The target is ribonuclease P protein component 1 from a Candidatus Woesearchaeota archaeon.

Target sequence: MVSNKEVLKQELIGLSVKIIEAQNQSLKGLNGKIIDETKHTFVVLVNNNNKTIIKKGCVFQFKIKEKTFNVDGVLLEKRPEERIKIK

Starting nanobody, with sequential numbering along the chain: QVQLVESGGGLVQAGDSLRLSCAASGRTLSLHPMGWFRQALGKEREFVAVIIGSEARTYYTDSVKGRFTISRDNAKNTVYLQMNSLKPEDTAVYYCARALIYTYDELGYVDTYNYWGQGTQVTVSS

Backbone model:
């Protein structure tokens, strides 16, 4: 039950991510590896290209161990060190 | 900010129909899971139905299958619960909810949902 909240505490750099919904439709379906993160953005490596993705306005899909989590980017709008601490 | 406002509750007799509406105000993606829960007096809040994603997949608790239908109008940012063949055991406060973080197998749990409406009373007399 509380496993969804554990995603918000987890280090996200190094994880694969898919954008399953987005206000900017050109981002929908984008799939890659998170290589950097700020308060408001991810940098995602897609086919050897870095793409900066604004968290707000996207729903991100993460695979963590055996589970797939769908997360609105607004819940991730913290610096990574701040996000780990608040939960 | 997401605000959810339910409407359409009331007092009806067994066998009647009601349609509940849940209007979402605020600026969120319209394709998040939207669910209906209910709470009868002295009981825990329980799952009724959910509508998910761009394909509008739906799931229902067993006791309402074939009687209740969840639907969505994305242009109005509104989710509906059509309740047919109402029974006295359907008497409850009905709540609309939205999940911002979820796995598909946990959409029946109260703790999965981040935003809740205030509820609308449905009373079904025998």

All structures and binding effects here are computed, and none has been tested by experiment.

## Candidate 1: Y102→A/T103→Y

We begin in the binder's CDR3 with Y102→A/T103→Y, which gives a much poorer predicted binder than the starting design, our baseline. In the baseline, Y102 lies against target N70 and shares a backbone hydrogen bond with it, while T103 rests on K67 and F69 of the same target strand. The candidate cannot be placed reliably on the target. Losing one ring and adding another next door may spoil the fit along this strand, but we cannot separate the two effects.

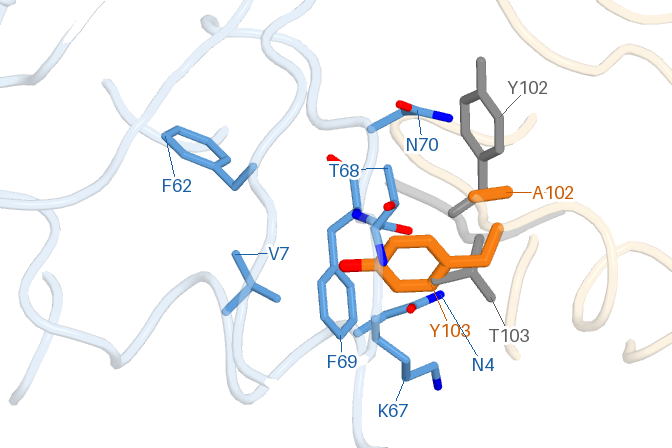
Y102→A/T103→Y laid onto the baseline pose, with old side chains in gray, new ones in orange, and target residues including K67, F69 and N70 in blue. Each close-up shows one of several predicted models, with close polar atoms joined by dashes; a bond that most other predictions lack is treated as absent in the text.

## Candidate 2: L100→S/Y102→K

Also in CDR3, L100→S/Y102→K makes a far poorer predicted binder. The binder's L100 normally touches target D72 and L75 and pairs with the D72 backbone. With both replacements, no dependable binding arrangement emerges. Serine and lysine can still form backbone hydrogen bonds, so the missing leucine and tyrosine side chains are the likelier problem.

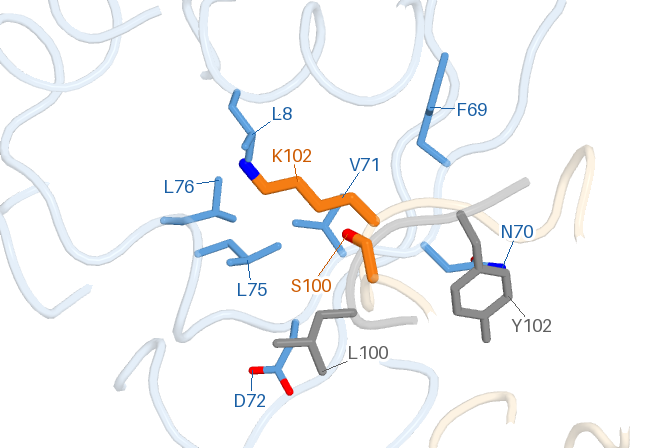
L100→S/Y102→K overlaid on the baseline pose, near target N70, D72 and L75.

## Candidate 3: S54→P/I101→A

Pairing a CDR2 and a CDR3 replacement, S54→P/I101→A is a poorer predicted binder. The binder's I101 nestles among target N4, V7, L8, V71 and L75, a largely hydrophobic patch. Alanine keeps only V71 and a backbone hydrogen bond to N4, and binder T103 loses target K67. Binder S54 only grazes target E21 and K28, and proline makes no lasting contact. An underfilled patch is a plausible cause, though proline may contribute.

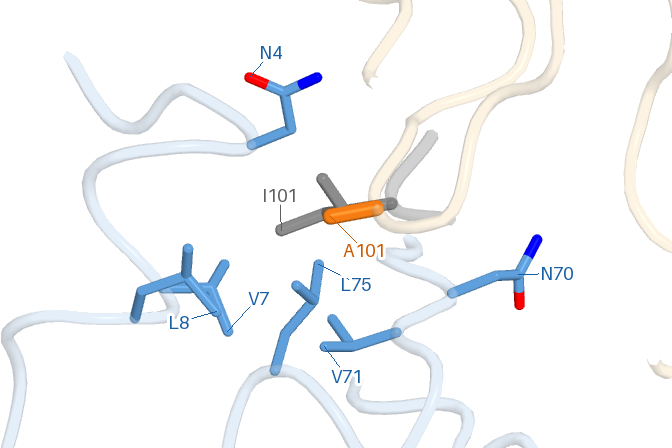
I101→A among target N4, V7, L8, V71 and L75.

## Candidate 4: S54→L

With S54→L alone, we get a much poorer predicted binder. Its position on the target becomes uncertain, which the original serine's faint contacts do little to explain. Perhaps a hydrophobic branch is unwelcome beside charged target E21 and K28, or CDR2 needs serine to hold its shape.

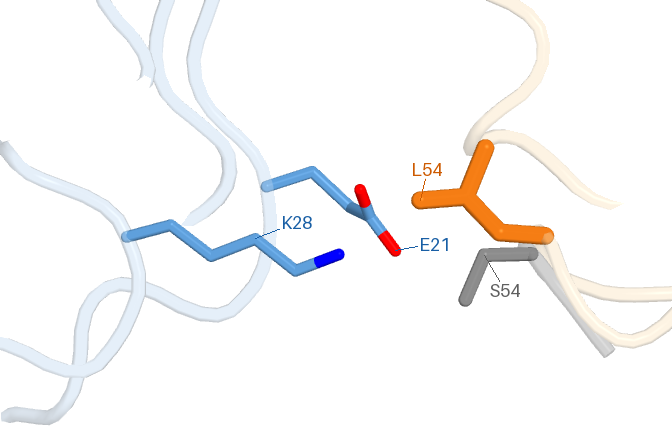
S54→L superimposed on the baseline pose, beside target E21 and K28.

## Candidate 5: I101→E/T103→S

Back in CDR3, I101→E/T103→S yields a far poorer predicted binder, and the model finds no convincing complex. Glutamate would bring a charge among target V7, L8, V71 and L75, where shedding its water is probably costly. Serine also removes a methyl group from the binder residue facing target K67 and F69. Either could matter.

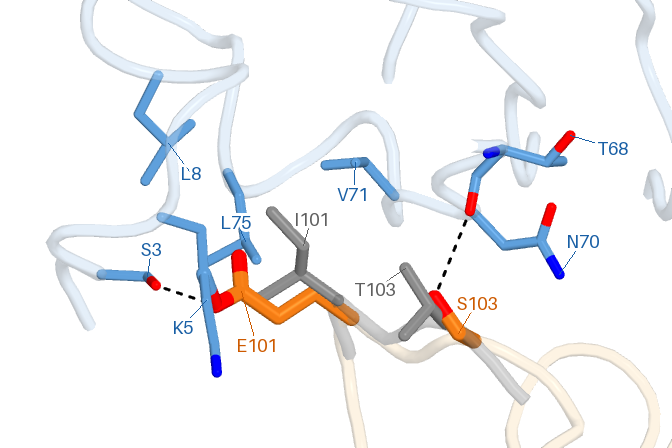
I101→E/T103→S with target residues including L8, N70, V71 and L75.

## Candidate 6: L29→E

In CDR1, L29→E is a poorer predicted binder. The leucine lies against target E21, Q23 and C58, whereas glutamate finds no steady partner. Binder L31 picks up target A22, evidently without making up the difference. A negative charge near the target's E21 may be a bad exchange for a nonpolar contact.

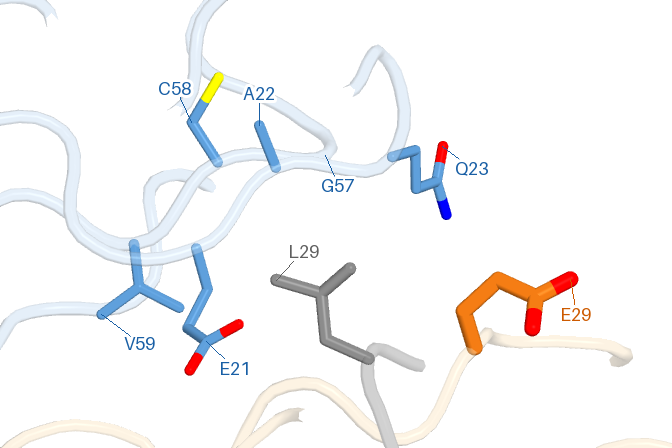
L29→E near target E21, Q23 and C58.

## Candidate 7: T103→D

The single CDR3 replacement T103→D produces a poorer predicted binder. We might expect aspartate to pair with target K67, but it only brushes K67 and T68, and threonine's contact with F69 is gone. In the binder's CDR1, L31 gains target A22 and L29 loses C58. Threonine's compact, partly nonpolar shape seems to serve better here than a charge.

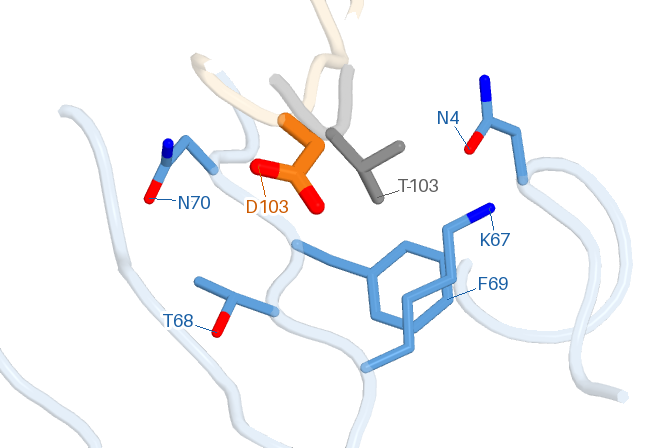
T103→D beside target K67, T68 and F69.

## Candidate 8: E106→W

Further along CDR3, E106→W leaves us with a poorer predicted binder. Glutamate's salt bridge to target K67 gives way to tryptophan leaning on M1 and K67. Binder D105 takes over the bridge, and binder R27 forms another with target D72 while touching V74, though binder L29 loses target C58. These gains do not rescue the candidate, which suggests that the original charge pair is worth keeping.

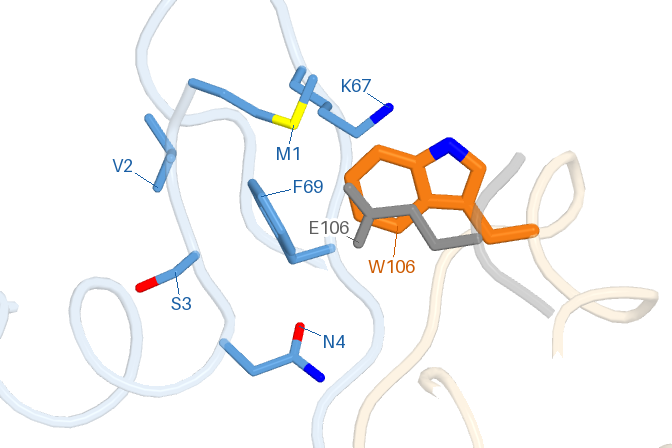
E106→W near target M1 and K67.

## Candidate 9: S54→G/T112→I

Next comes S54→G/T112→I, in CDR2 and CDR3, a much poorer predicted binder. The original binder residues sit at the fringe, S54 by target E21 and K28, and T112 by target N4. Neither new residue holds a contact. Such small losses do not account for the result, and a change in loop shape or flexibility is only a guess.

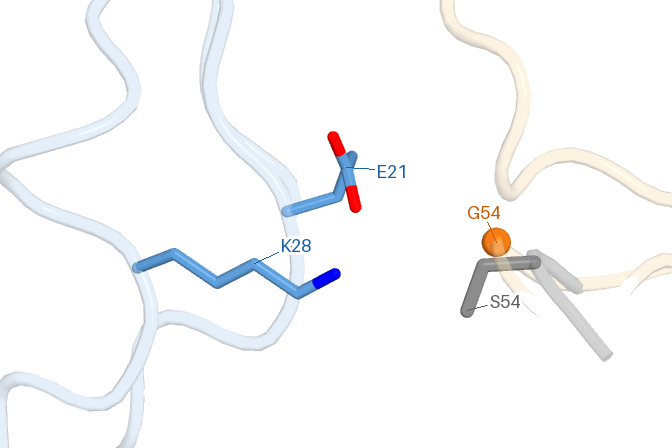
S54→G next to target E21 and K28.

## Candidate 10: Y102→Q

By itself, Y102→Q makes a far poorer predicted binder, with no trustworthy placement on the target. This isolates a position that candidates 1 and 2 changed alongside others. Glutamine, like alanine and lysine, lacks tyrosine's ring. We can infer that the ring helps, either by covering target N70 or by steadying CDR3 for backbone pairing.

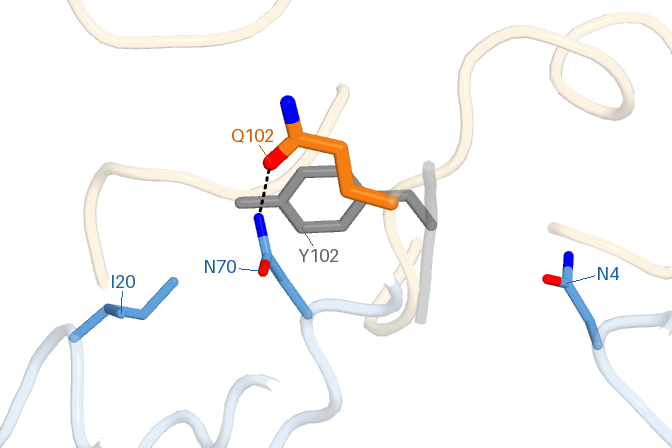
Y102→Q with target N4, I20 and N70.

## Candidate 11: S54→W

In CDR2, S54→W is a much poorer predicted binder. Tryptophan makes a backbone hydrogen bond to target E21, where serine is only loosely in touch, so the contacts alone do not explain the drop. Every candidate that removes this serine has fared worse, whatever the new residue's size. A small polar side chain may be what this spot needs.

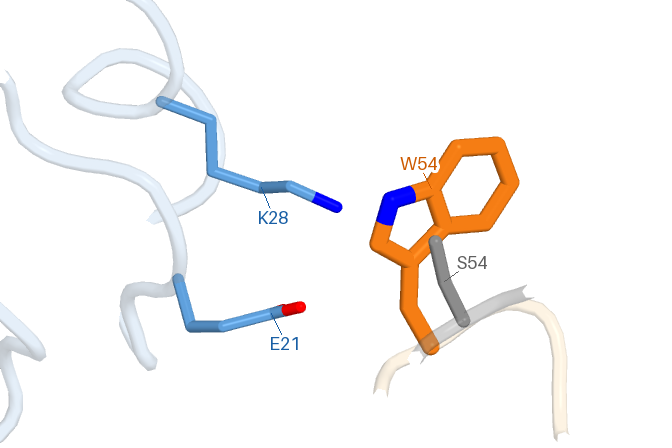
S54→W beside target E21 and K28.

## Candidate 12: H32→Y/Y104→L

Changing CDR1 and CDR3 together, H32→Y/Y104→L gives a far poorer predicted binder. Tyrosine at binder position 32 preserves histidine's hydrogen bond and contact with target D72 but loses V59. Leucine at 104 gives up a light touch on target N70. Meanwhile, binder E55 forms a salt bridge with target K28 but approaches the like-charged E21. The larger ring may shift the loops unfavorably, although neither replacement is tested alone.

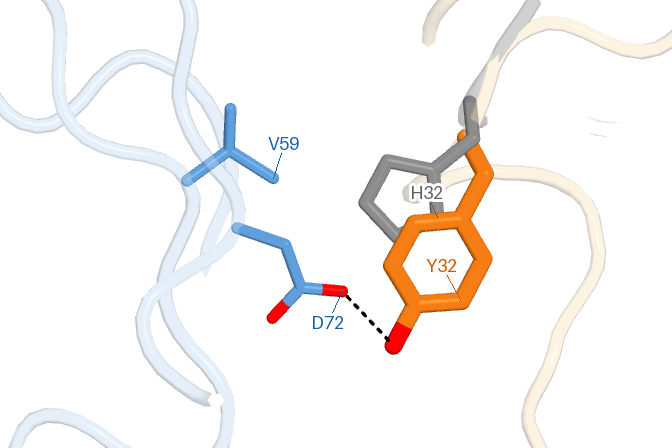
H32→Y near target V59 and D72.

## Candidate 13: I101→S

A poorer predicted binder results from I101→S in CDR3. Of the target patch that isoleucine covers, serine reaches only V71. Elsewhere, binder R27 bridges to target D72, L31 gains target A22 and Q23, and L29 loses target C58. Together with the alanine and glutamate candidates, this suggests that the patch needs a sizable hydrophobic side chain.

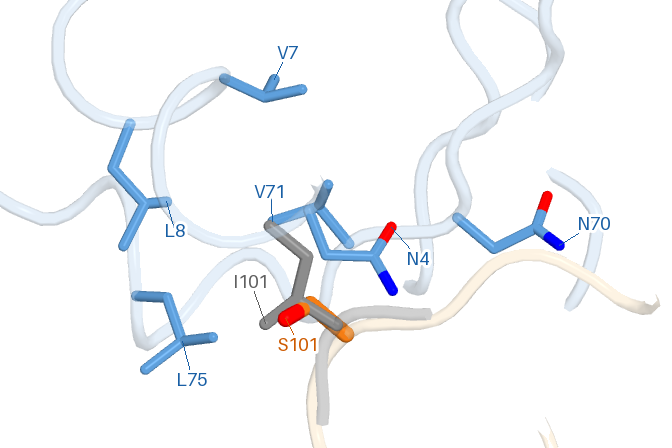
I101→S facing target V7, L8, V71 and L75.

## Candidate 14: S30→Y

In CDR1, S30→Y gives a better predicted binder. Serine has no regular partner, but tyrosine reaches far enough to hydrogen-bond with the target's A22 backbone and with Q25. Binder T28 adds a hydrogen bond to target Q23. We also see binder R27 bridge to target D72, L31 gain target A22 and L29 lose target C58. Those last shifts occur in poorer candidates too, so the new hydrogen bonds are the likelier explanation. This candidate becomes the baseline.

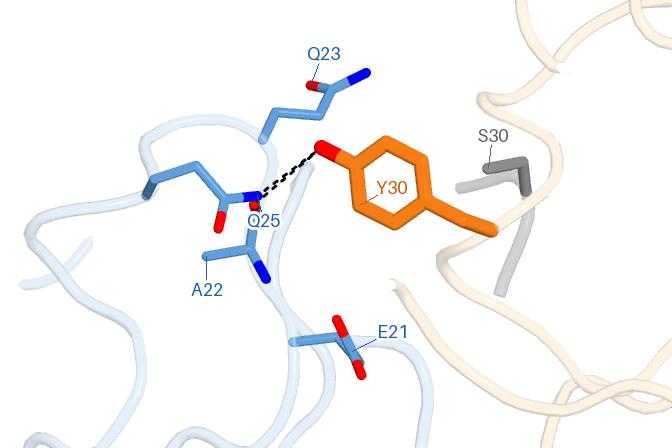
S30→Y alongside target A22, Q23 and Q25.

## Candidate 15: G53→Y/I101→H

Against the baseline carrying Y30, G53→Y/I101→H is a much poorer predicted binder. The model cannot settle on how it sits. Binder G53, in CDR2, just skims target E21, and a tyrosine there could crowd the surface or strain the loop. Histidine puts a polar ring where isoleucine meets the target's hydrophobic patch. That fits our other results at 101, but the blame may be shared.

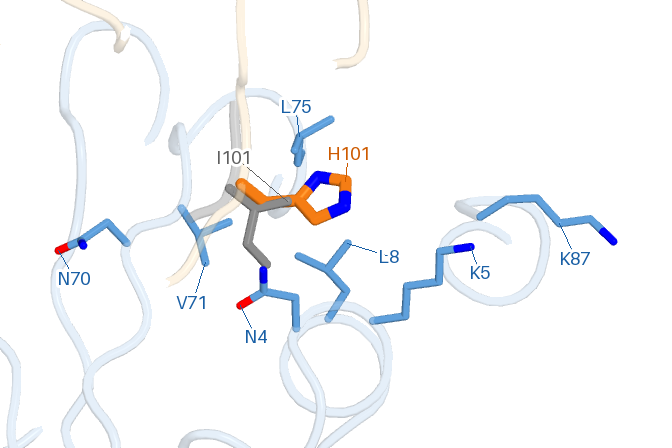
I101→H with target residues including N4, L8, V71 and L75.

## Candidate 16: H32→N/L100→F

Combining CDR1 and CDR3 replacements, H32→N/L100→F is a better predicted binder than the baseline. Asparagine keeps the hydrogen bond to target D72 while giving up histidine's broader contact with it. Phenylalanine retains the backbone pairing with D72 and the contacts with D72 and L75, and now reaches target V74 as well. Wider hydrophobic coverage of that helix could explain the gain, but we cannot credit either replacement alone. Both are kept.

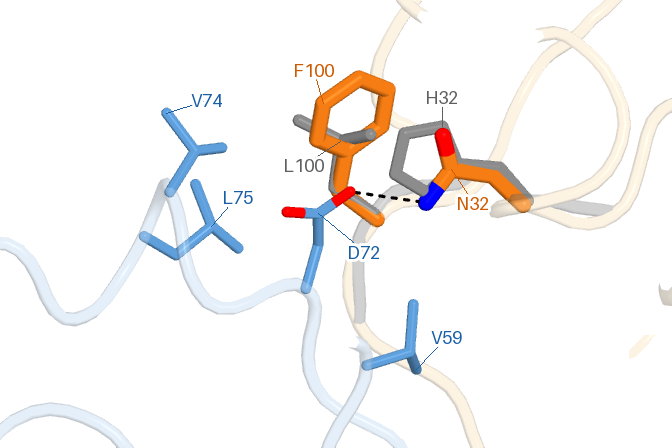
H32→N/L100→F around target V59, D72, V74 and L75.

## What the target wants

The best design overall carries S30→Y/H32→N/L100→F. It is a far better predicted binder than the starting nanobody, and its interface is modeled with confidence.

Final sequence: QVQLVESGGGLVQAGDSLRLSCAASGRTLYLNPMGWFRQALGKEREFVAVIIGSEARTYYTDSVKGRFTISRDNAKNTVYLQMNSLKPEDTAVYYCARAFIYTYDELGYVDTYNYWGQGTQVTVSS

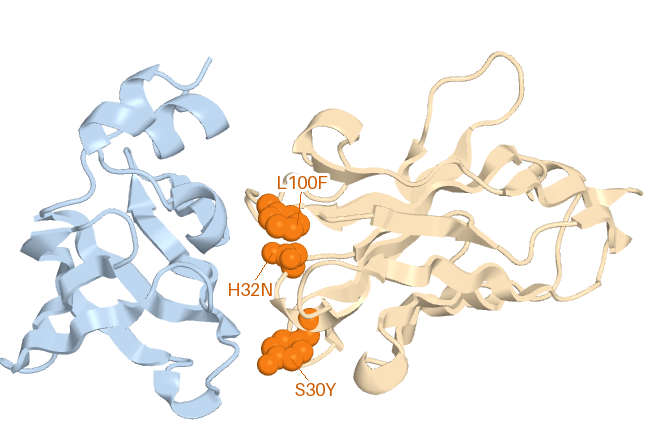
The final complex, with the target in pale blue, the binder in pale orange, and side chains that differ from the start as orange spheres.

The predictions favor a CDR3 that pairs its backbone with target N70 and D72 through binder positions 102 and 100. Around that pairing, they favor a large hydrophobic residue at 100 for target V74 and L75, isoleucine at 101 for the patch of V7, L8, V71 and L75, and tyrosine at 102. Binder T103 and E106 meet target K67 with a compact side chain and an opposite charge.

CDR1 supplies much of the polar network. The favored design has a long hydrogen-bonding side chain at 30 for target A22 and Q25, and a modest polar one at 32 for D72. Binder R27 also bridges to target D72, T28 bonds to target Q23, and L31 covers target E21 to Q23 and V59. In CDR2, the predictions favor keeping S54, which in the final model hydrogen-bonds with target E21 and K28, while binder E55 pairs with K28.

They argue against small or polar residues at binder position 101, losing the ring at 102, acids at 29 or 103, and bulky hydrophobic residues at 54 or 106. A light contact is no guarantee that a position is free to change.